# Mutating a minibinder against a BLUF domain-containing protein

The target was a BLUF domain-containing protein from Flavobacteriaceae, or possibly one domain of it.

Target sequence: MIFQLTYRSKAVETINSKDLDNILQTARAVNSSLNITGCLVFFNNLFFQLLEGDQNSVTSLFSAIKTDHRHTNVELLVQEPTEDRLFPNWGMAYYPVNDKEVGKPEFEQFKRNLILLSDFSEAKTITEIRFWNEVKKKVLGF

Starting binder sequence: SEEILKELERLIKEMGEDFIKYLENGEDEKSKRKVKRQAREIIMIRMQPEHFGSLEMLSQETQDIYHYVTAYLRQ

A model of the two together, with the target as the first chain:
């Protein structure tokens, strides 16, 4: 039995690429050791995450996430049990930030990849559907 | 790294082989779900920050497989 949850939050105004790299490195280590999987999307100072794994592990991780100083306005959207993992290999997706502007082509590629990922996810649970609806609405402009 | 490029190429070629089986098996839903899972894994790897641009470093043949299969399955 897998426990899933999805939440949304707002990154602090001072967040930078070093913070995002640290978040990625820490999440990989913690999620691997706890057998927690999911997907973290960062775009336009918003975080969207789906977490899945053992209920106690996921719940404890989310409690720590709520107190992380790198974001605010943490809003739990849905949580529920499920039979299968949506993201058996954890990942993070974010648009690169660059003072010279990485450029519209790279942003369009990021959006295309999120659309493809959403289309191929075959979301089954309310948690999975809500996660993709939040990403589609806030990141992809649907 | 060279390791992720080799892994990405392996995954894409494996997906391409399974895609051909899917077409040969009459486009059944079980084979379709398998190829979609493979595509999802590849997309997740490509979207990790340190692997941005990695598809474009692979052979043109491998890139073509990826683009053709994902475009076909998206319909």
């Amino acid at each position: 039995m897998i426990f899933q949850l999805t939440y949304r939050s707002k990154a602090v105004e001072t967040i930078n690429s070093k913070d995002l790299d640290n978040i990625l490195q820490t999440a990989r280590a913690v999620n691997s050791s706890l057998n927690i999987t999911g997907c973290l999307v960062f775009f336009n100072n918003l975080f969207f995450q789906l977490l899945e794994g053992d209920q106690n592990s996921v719940t404890s991780l989310f409690s720590a996430i709520k107190t992380d100083h790198r974001h605010t306005n943490v809003e739990l959207l849905v949580q529920e049990p499920t039979e299968d993992r949506l993201f058996p290999n954890w990942g993070m997706a974010y648009y690169p930030v660059n003072d010279k502007e990485v450029g519209k082509p790279e942003f369009e590629q990021f959006k295309r990849n999120l659309i493809l990922l959403s289309d191929f996810s075959e979301a089954k649970t309310i948690t999975e559907i809500r996660f993709w609806n939040e990403v589609k609405k806030k990141v992809l402009g649907f | 790294s060279e390791e992720i490029l080799k892994e990405l190429e392996r995954l894409i070629k494996e997906m391409g082989e399974d895609f051909i089986k899917y077409l040969e098996n009459g486009e059944d839903e079980k084979s379709k779900r398998k190829v979609k899972r493979q595509a999802r894994e590849i997309i997740m790897i490509r979207m990790q920050p340190e692997h941005f641009g990695s598809l474009e470093m692979l052979s043109q043949e491998t890139q073509d497989i990826y683009h053709y299969v994902t475009a076909y399955l998206r319909q």

All structures and binding effects described here were computed rather than measured, and they may be mistaken.

Round 1. Introducing R40M+A71E+R74S into the binder was predicted to raise binding. On helix 2, R40 had lain against target L117, F120 and S121 and hydrogen-bonded to the F120 backbone. M40 gave up that bond but kept the packing and also reached target F87, so an uncharged, flexible chain may have suited this largely hydrophobic patch. On helix 3, S74 traded arginine's contact with target L116 and salt bridge to target D119 for contact with target F120, while position 71 stayed unengaged. Binder R37 gained a hydrogen bond to the target L86 backbone, and binder E56 lost one to target Q109. No single mutation could be credited, and all three entered the baseline, the best design so far.

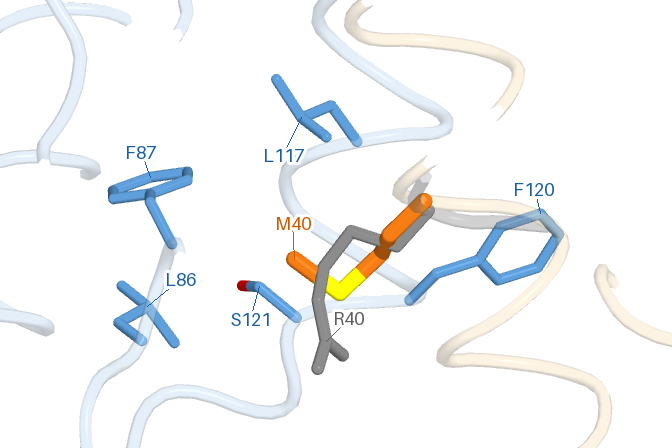
R40M is shown with target L86, F87, L117, F120 and S121, with the old side chain gray, the new one orange and target residues blue. In every panel, a dashed line is a polar contact in that particular model; the text counts only contacts that most of the models share.

Round 2. For M44T+F52Y+Y66Q, computed binding worsened greatly. Binder M44 had nestled against target F87, W90, G91 and L117, whereas the shorter threonine reached only W90, a plausible source of the loss. Y52 left target E106 for Y95 and the Y94 backbone, Q66 gave up only marginal contact, and binder R37 and S74 lost their recently gained interactions. The baseline was kept.

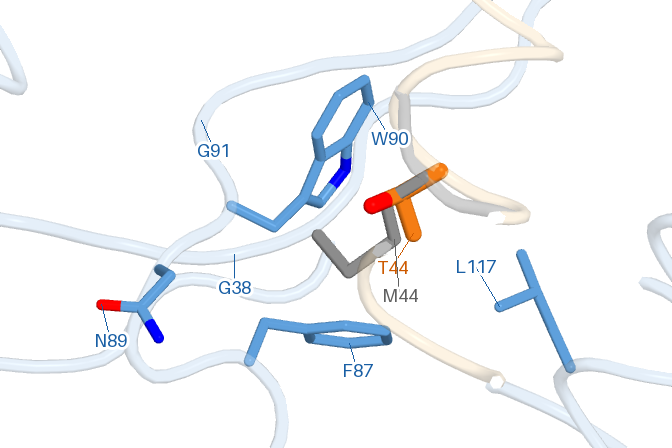
M44T is shown with target F87, W90, G91 and L117.

Round 3. Taken as a pair, K36F+E41D appeared in the prediction to disfavor binding strongly. F36 still touched target F120 and E122 but could not replace lysine's salt bridge to E122. D41 kept the hydrogen bond to target N89 and added one to W90, while binder S74 lost target F120. The missing charge pair may have mattered, although the shorter acid could also have contributed. Neither mutation was retained.

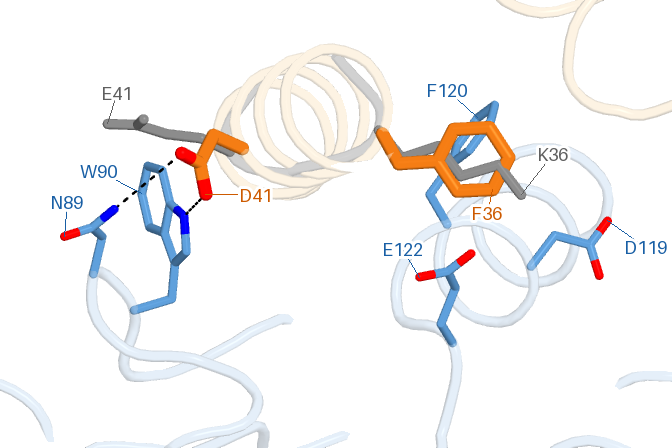
K36F+E41D is shown with target N89, W90, F120 and E122.

Round 4. Predicted affinity for the R33H+L73F variant went down, and it was discarded. F73 rested on target F120 as leucine had, and H33 turned a glancing contact with target E122 into a hydrogen bond. Binder E56 regained its bond to target Q109, but binder S74 lost target F120. The larger ring may have crowded that spot, though the contacts gave no clear explanation.

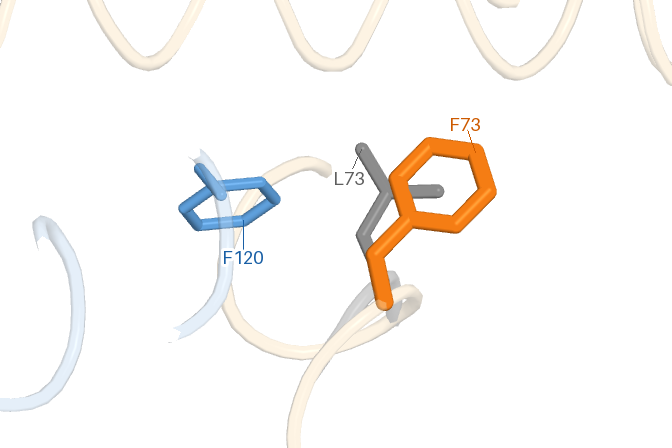
L73F is shown beside target F120.

Round 5. According to the prediction, the K36R+Q48I variant bound far worse than the baseline, and it was dropped. It could not be placed reliably on the target, so its contacts were unknown. Arginine preserved the charge facing target E122, whereas isoleucine could not supply the hydrogen bond from binder loop residue Q48 to target R28. On chemical grounds, Q48I was the likelier cause.

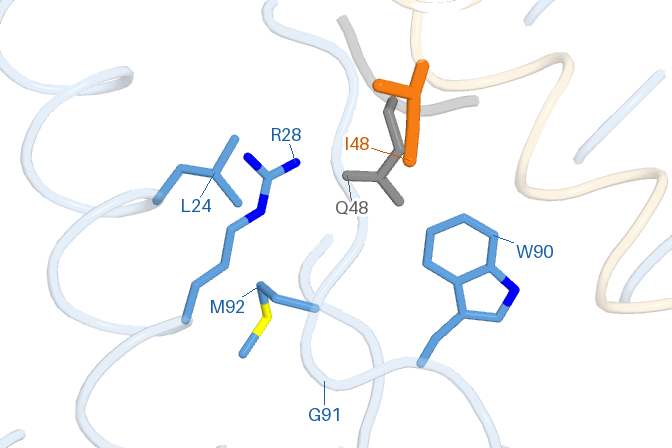
Q48I is shown with target L24, R28 and M92.

Round 6. Introducing A39I+F52E was predicted to leave binding about the same. I39 leaned on target F120 just as alanine had, and E52 only grazed target E106, against which phenylalanine had packed. Extra bulk at binder position 39 thus seemed tolerable, and the ring at 52 dispensable. With no clear gain, the baseline stood.

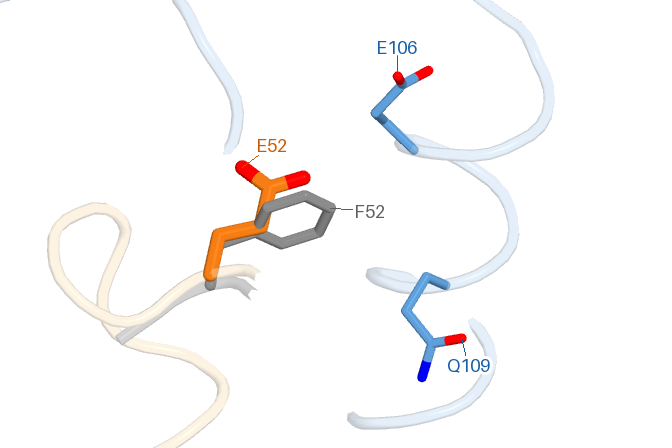
F52E is shown with target E106 and Q109.

Round 7. With Q48F+T70L, modelled binding worsened sharply, and no dependable complex emerged. In the baseline, binder Q48 had hydrogen-bonded to target R28 and binder T70 had touched target F120. Both polar residues became larger hydrophobic ones, so lost polarity in the loop or crowding on helix 3 could have been responsible. The pair was rejected.

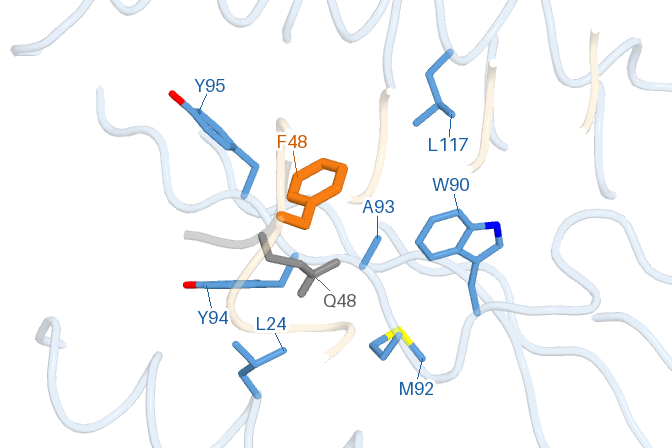
Q48F is shown with target L24, W90, M92 and Y94.

Round 8. Taken together, Q48R+P49T+E50D appeared roughly neutral for predicted binding. R48 replaced the hydrogen bond to target R28 with packing against target L24, despite bringing a like charge near R28. T49 lost proline's contact with target Y94, and D50 lost the salt bridge to target R28. These loop interactions therefore seemed nonessential, suggesting that polarity at binder position 48 mattered more than its particular hydrogen bond. The baseline was unchanged.

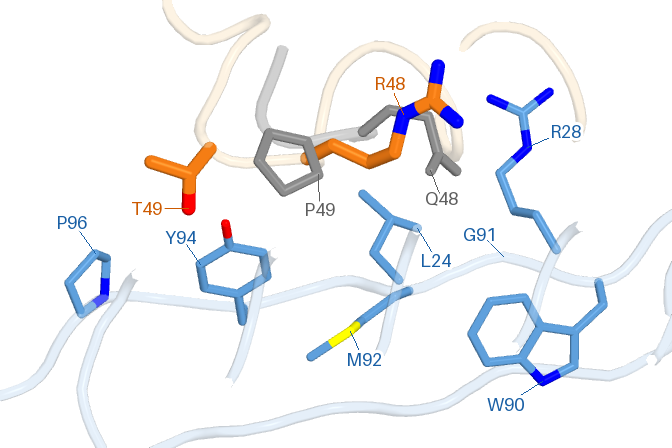
Q48R+P49T is shown with target L24, R28, Y94 and P96.

Round 9. Predicted affinity for the E41M+I43L+L73E variant fell steeply, and its placement was uncertain. Binder E41 had bonded to target N89, binder I43 had fitted among target N113, L116, L117 and F120, and binder L73 had also met F120. A lost hydrogen bond, altered branching or a charge beside the aromatic ring could each have hurt. None was carried forward.

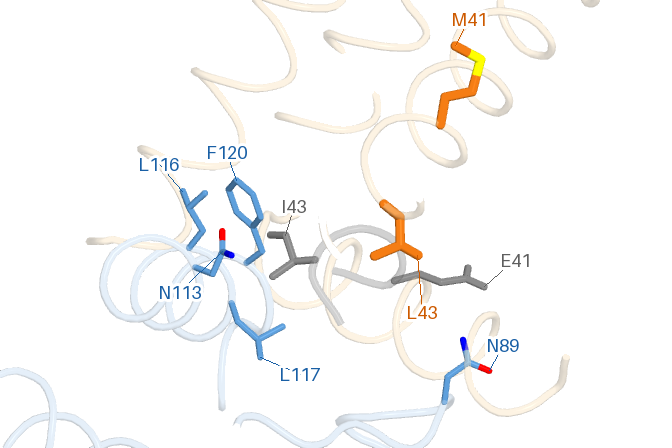
I43L+E41M is shown with the variant laid onto the earlier design's pose, beside target N89, N113, L116, L117 and F120.

Round 10. According to the prediction, the Q48L+E50R variant bound much more weakly than the baseline and was set aside. No trustworthy arrangement was found. Both original binder residues had engaged target R28. Leucine could not hydrogen-bond through its side chain, and arginine reversed the charge of the salt bridge partner, probably leaving the loop poorly matched to this positive region.

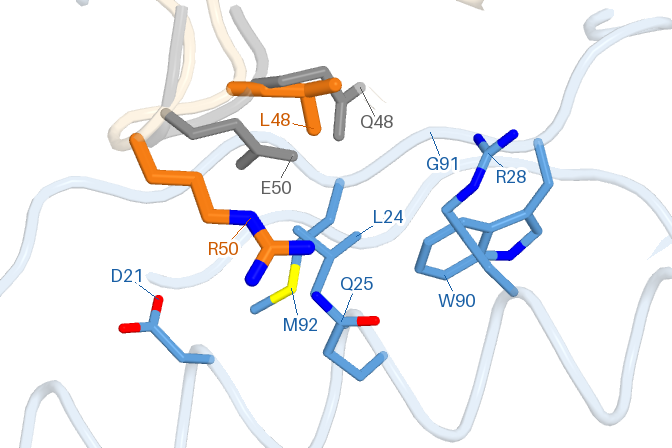
Q48L+E50R is shown with target L24, Q25 and R28.

Round 11. Introducing R37Y+F52Y+L73D was predicted to lower binding greatly, leaving no reliable bound structure. The mutations replaced the binder arginine bonded to the target L86 backbone, the phenylalanine beside target E106 and the leucine against target F120. An acid at 73 again accompanied a large loss, perhaps because shielding a charge from water is costly, but its effect was not isolated. The baseline remained.

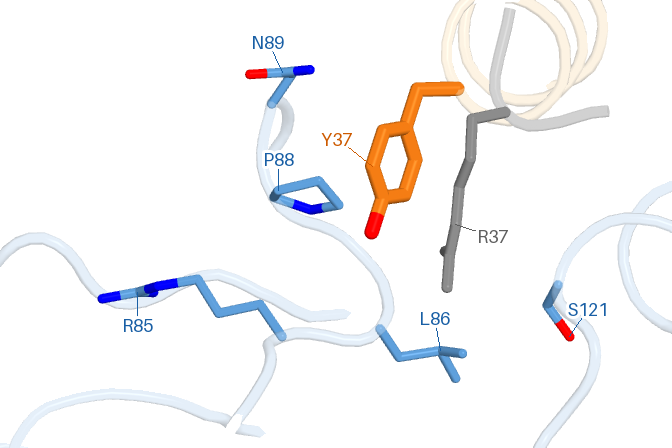
R37Y is shown with target R85, L86, P88 and N89.

Round 12. For K36R+E41A, computed binding worsened greatly, and the pair was dropped. R36 preserved the packing on target F120 and the salt bridge to target E122, whereas A41 lost the hydrogen bond to target N89. Binder Q48 also lost its bond to target R28, while binder F52 reached target F110. Since position 36 kept its contacts, suspicion fell mainly on removing the glutamate.

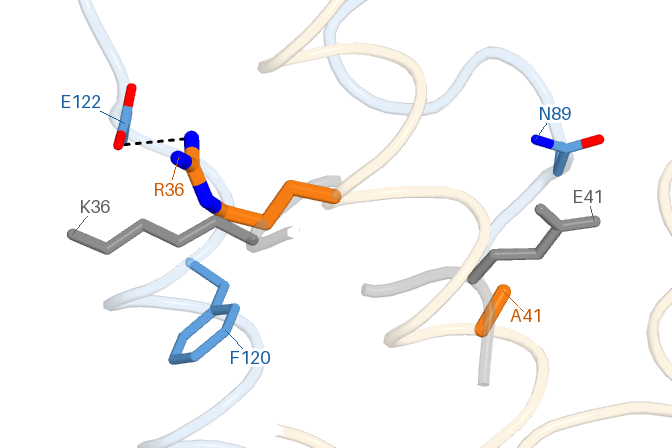
K36R+E41A is shown with target N89, F120 and E122.

Round 13. Taken as a set, K13E+F52A+S74R appeared about neutral for modelled binding and was not adopted. Position 13, on binder helix 1, had no lasting target contact with either residue, and A52 lost the contact with target E106. R74 touched target L116 and F120 and restored the salt bridge to D119. That this reversal changed so little hinted that R74S had not driven the gain in round 1.

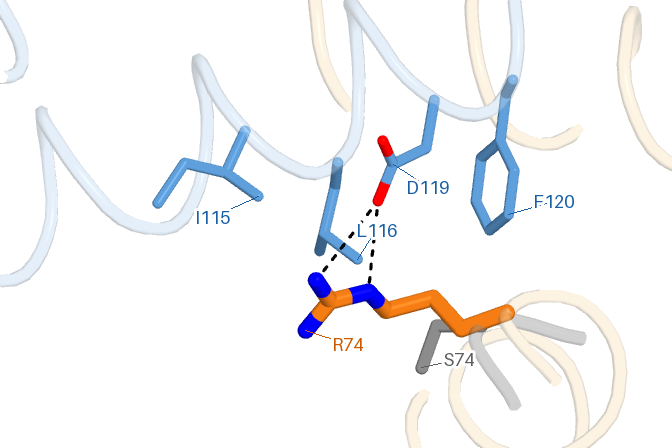
S74R is shown with target L116, D119 and F120.

Round 14. Predicted affinity for the K36R+S74F variant stayed about the same, so the baseline held. R36 kept the salt bridge to target E122 and engaged both the side chain and backbone of target D119. F74 spread across target R112, I115, L116 and D119, and binder E71 paired with target R112. These added contacts brought no evident benefit. The apparent tolerance of K36R did, however, point toward Q48I and E41A as the liabilities in rounds 5 and 12.

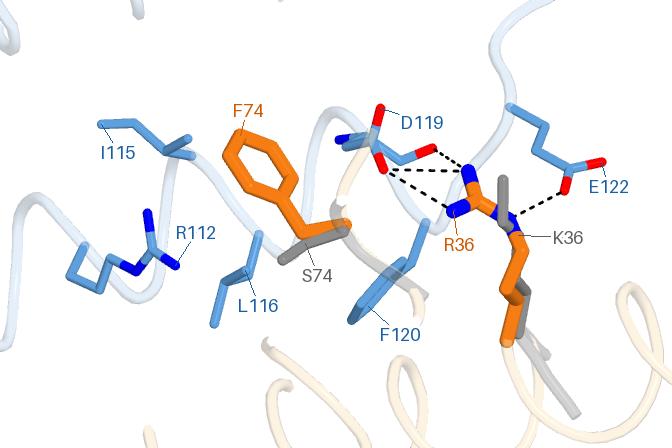
S74F+K36R is shown with target R112, I115, L116, D119, F120 and E122.

Round 15. According to the prediction, the K36L+M40R variant bound far worse than the baseline, and its position on the target was unresolved. Leucine removed the charge that had paired with target E122, while arginine returned a charge to the patch around target F87, L117 and F120. Either mismatch could have explained the loss, and both mutations were discarded.

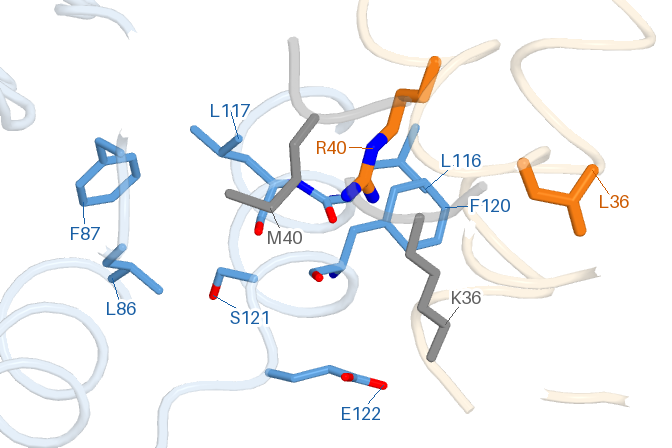
M40R+K36L is shown with the variant laid onto the earlier design's pose, beside target F87, L117, F120 and E122.

Round 16. Introducing E41N+R46L was predicted to lower binding, and the baseline was kept. N41 still hydrogen-bonded to target N89. Binder R46 had only brushed target Q109 and N113, and L46 still brushed N113, to which binder Y66 gained a hydrogen bond. The contacts did not explain the decline, although it was another loss involving replacement of binder E41.

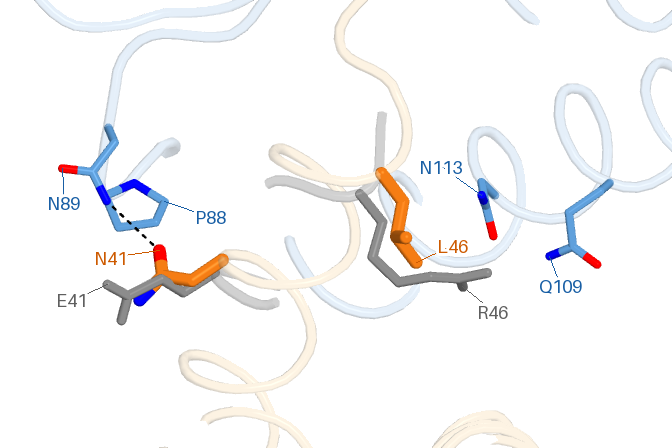
E41N+R46L is shown with target P88, N89, Q109 and N113.

Round 17. With R37I+M40I+Q48M, modelled binding worsened severely. I37 lost the bond to the target L86 backbone, and I40 retained target L117 and F120 but no longer reached F87 or S121. M48 merely skimmed target R28 and M92, without glutamine's hydrogen bond. The shorter, branched chains on helix 2 may have lacked reach, and position 48 was again nonpolar. The variant was rejected.

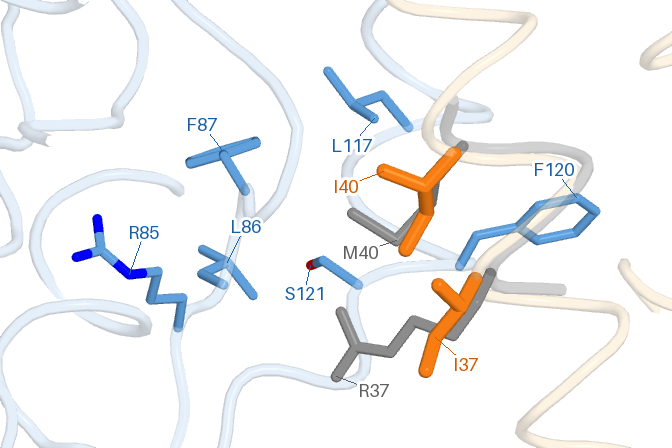
M40I+R37I is shown with target L86, F87, L117, F120 and S121.

Round 18. Taken as a pair, R46L+T70V appeared in the prediction to favor binding, and it became the new baseline. L46 remained in only faint contact with target N113. V70 kept threonine's contact with target F120 and added target L116. Swapping a hydroxyl for a methyl group at nearly constant size plausibly suited this hydrophobic surface, where the larger leucine of round 7 may not have fitted. A contribution from R46L could not be excluded.

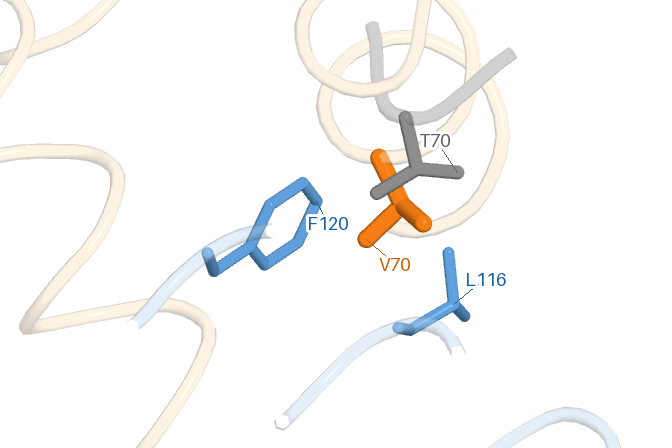
T70V is shown with target L116 and F120.

Round 19. Predicted affinity for the E41D+E56D+V70S variant dropped far below that of the new baseline. The small, polar S70 kept target L116 but lost F120, while D41 and D56 shed only faint contacts. Binder R37 lost its bonds to the backbone of target L86 and F87, and binder M40 lost F87. New contacts from the binder loop to target L24, R28 and F110 apparently could not compensate, and the mutations were not retained.

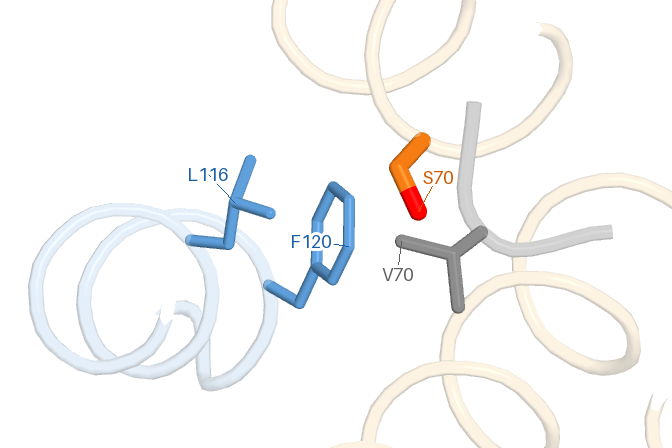
V70S is shown with target L116 and F120.

The best design overall came from round 18. It carried R40M+R46L+T70V+A71E+R74S and was predicted to bind far better than the starting design, with a confidently modelled interface.

Final binder sequence: SEEILKELERLIKEMGEDFIKYLENGEDEKSKRKVKRQAMEIIMILMQPEHFGSLEMLSQETQDIYHYVVEYLSQ

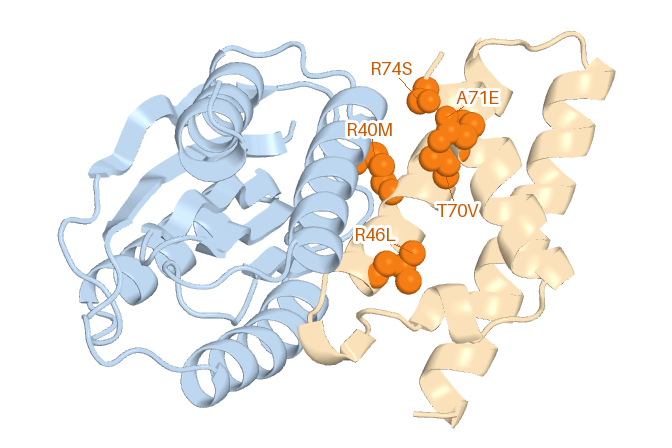
The whole final complex is shown with the target pale blue, the binder pale orange and the side chains that differ from the start as orange spheres.

The predictions favored a binder that covered the target's hydrophobic surface around F87, L116, L117 and F120 with well-fitted nonpolar side chains, although every preference was inferred from mutations made in groups. On binder helix 2, long, flexible methionines at 40 and 44 reached target F87. Binder A39, I43 and M47 completed this face, with M47 never tested. On helix 3, compact V70 and aliphatic L73 lay against target F120.

Around that core, the predictions favored polar binder residues: lysine or arginine at 36 for target E122, arginine at 37 for the backbone of target L86 and F87, and glutamine at 48 near target R28, with arginine tolerated there in one altered loop. They also favored glutamate at 41, since every variant replacing it fared worse, despite its faint final contacts. Binder positions 39, 49 and 74 accepted the substitutions tried, and 52 accepted alanine or glutamate.

The binder changes to avoid, by the same predictions, were nonpolar residues at 36 or 48, replacement of R37 or E41, arginine at 40, shorter branched chains at 40 or 44, serine or leucine at 70, and acids or phenylalanine at 73. Extra contacts at the rim did not by themselves improve predicted binding, whereas both gains came with fuller hydrophobic packing around target F120.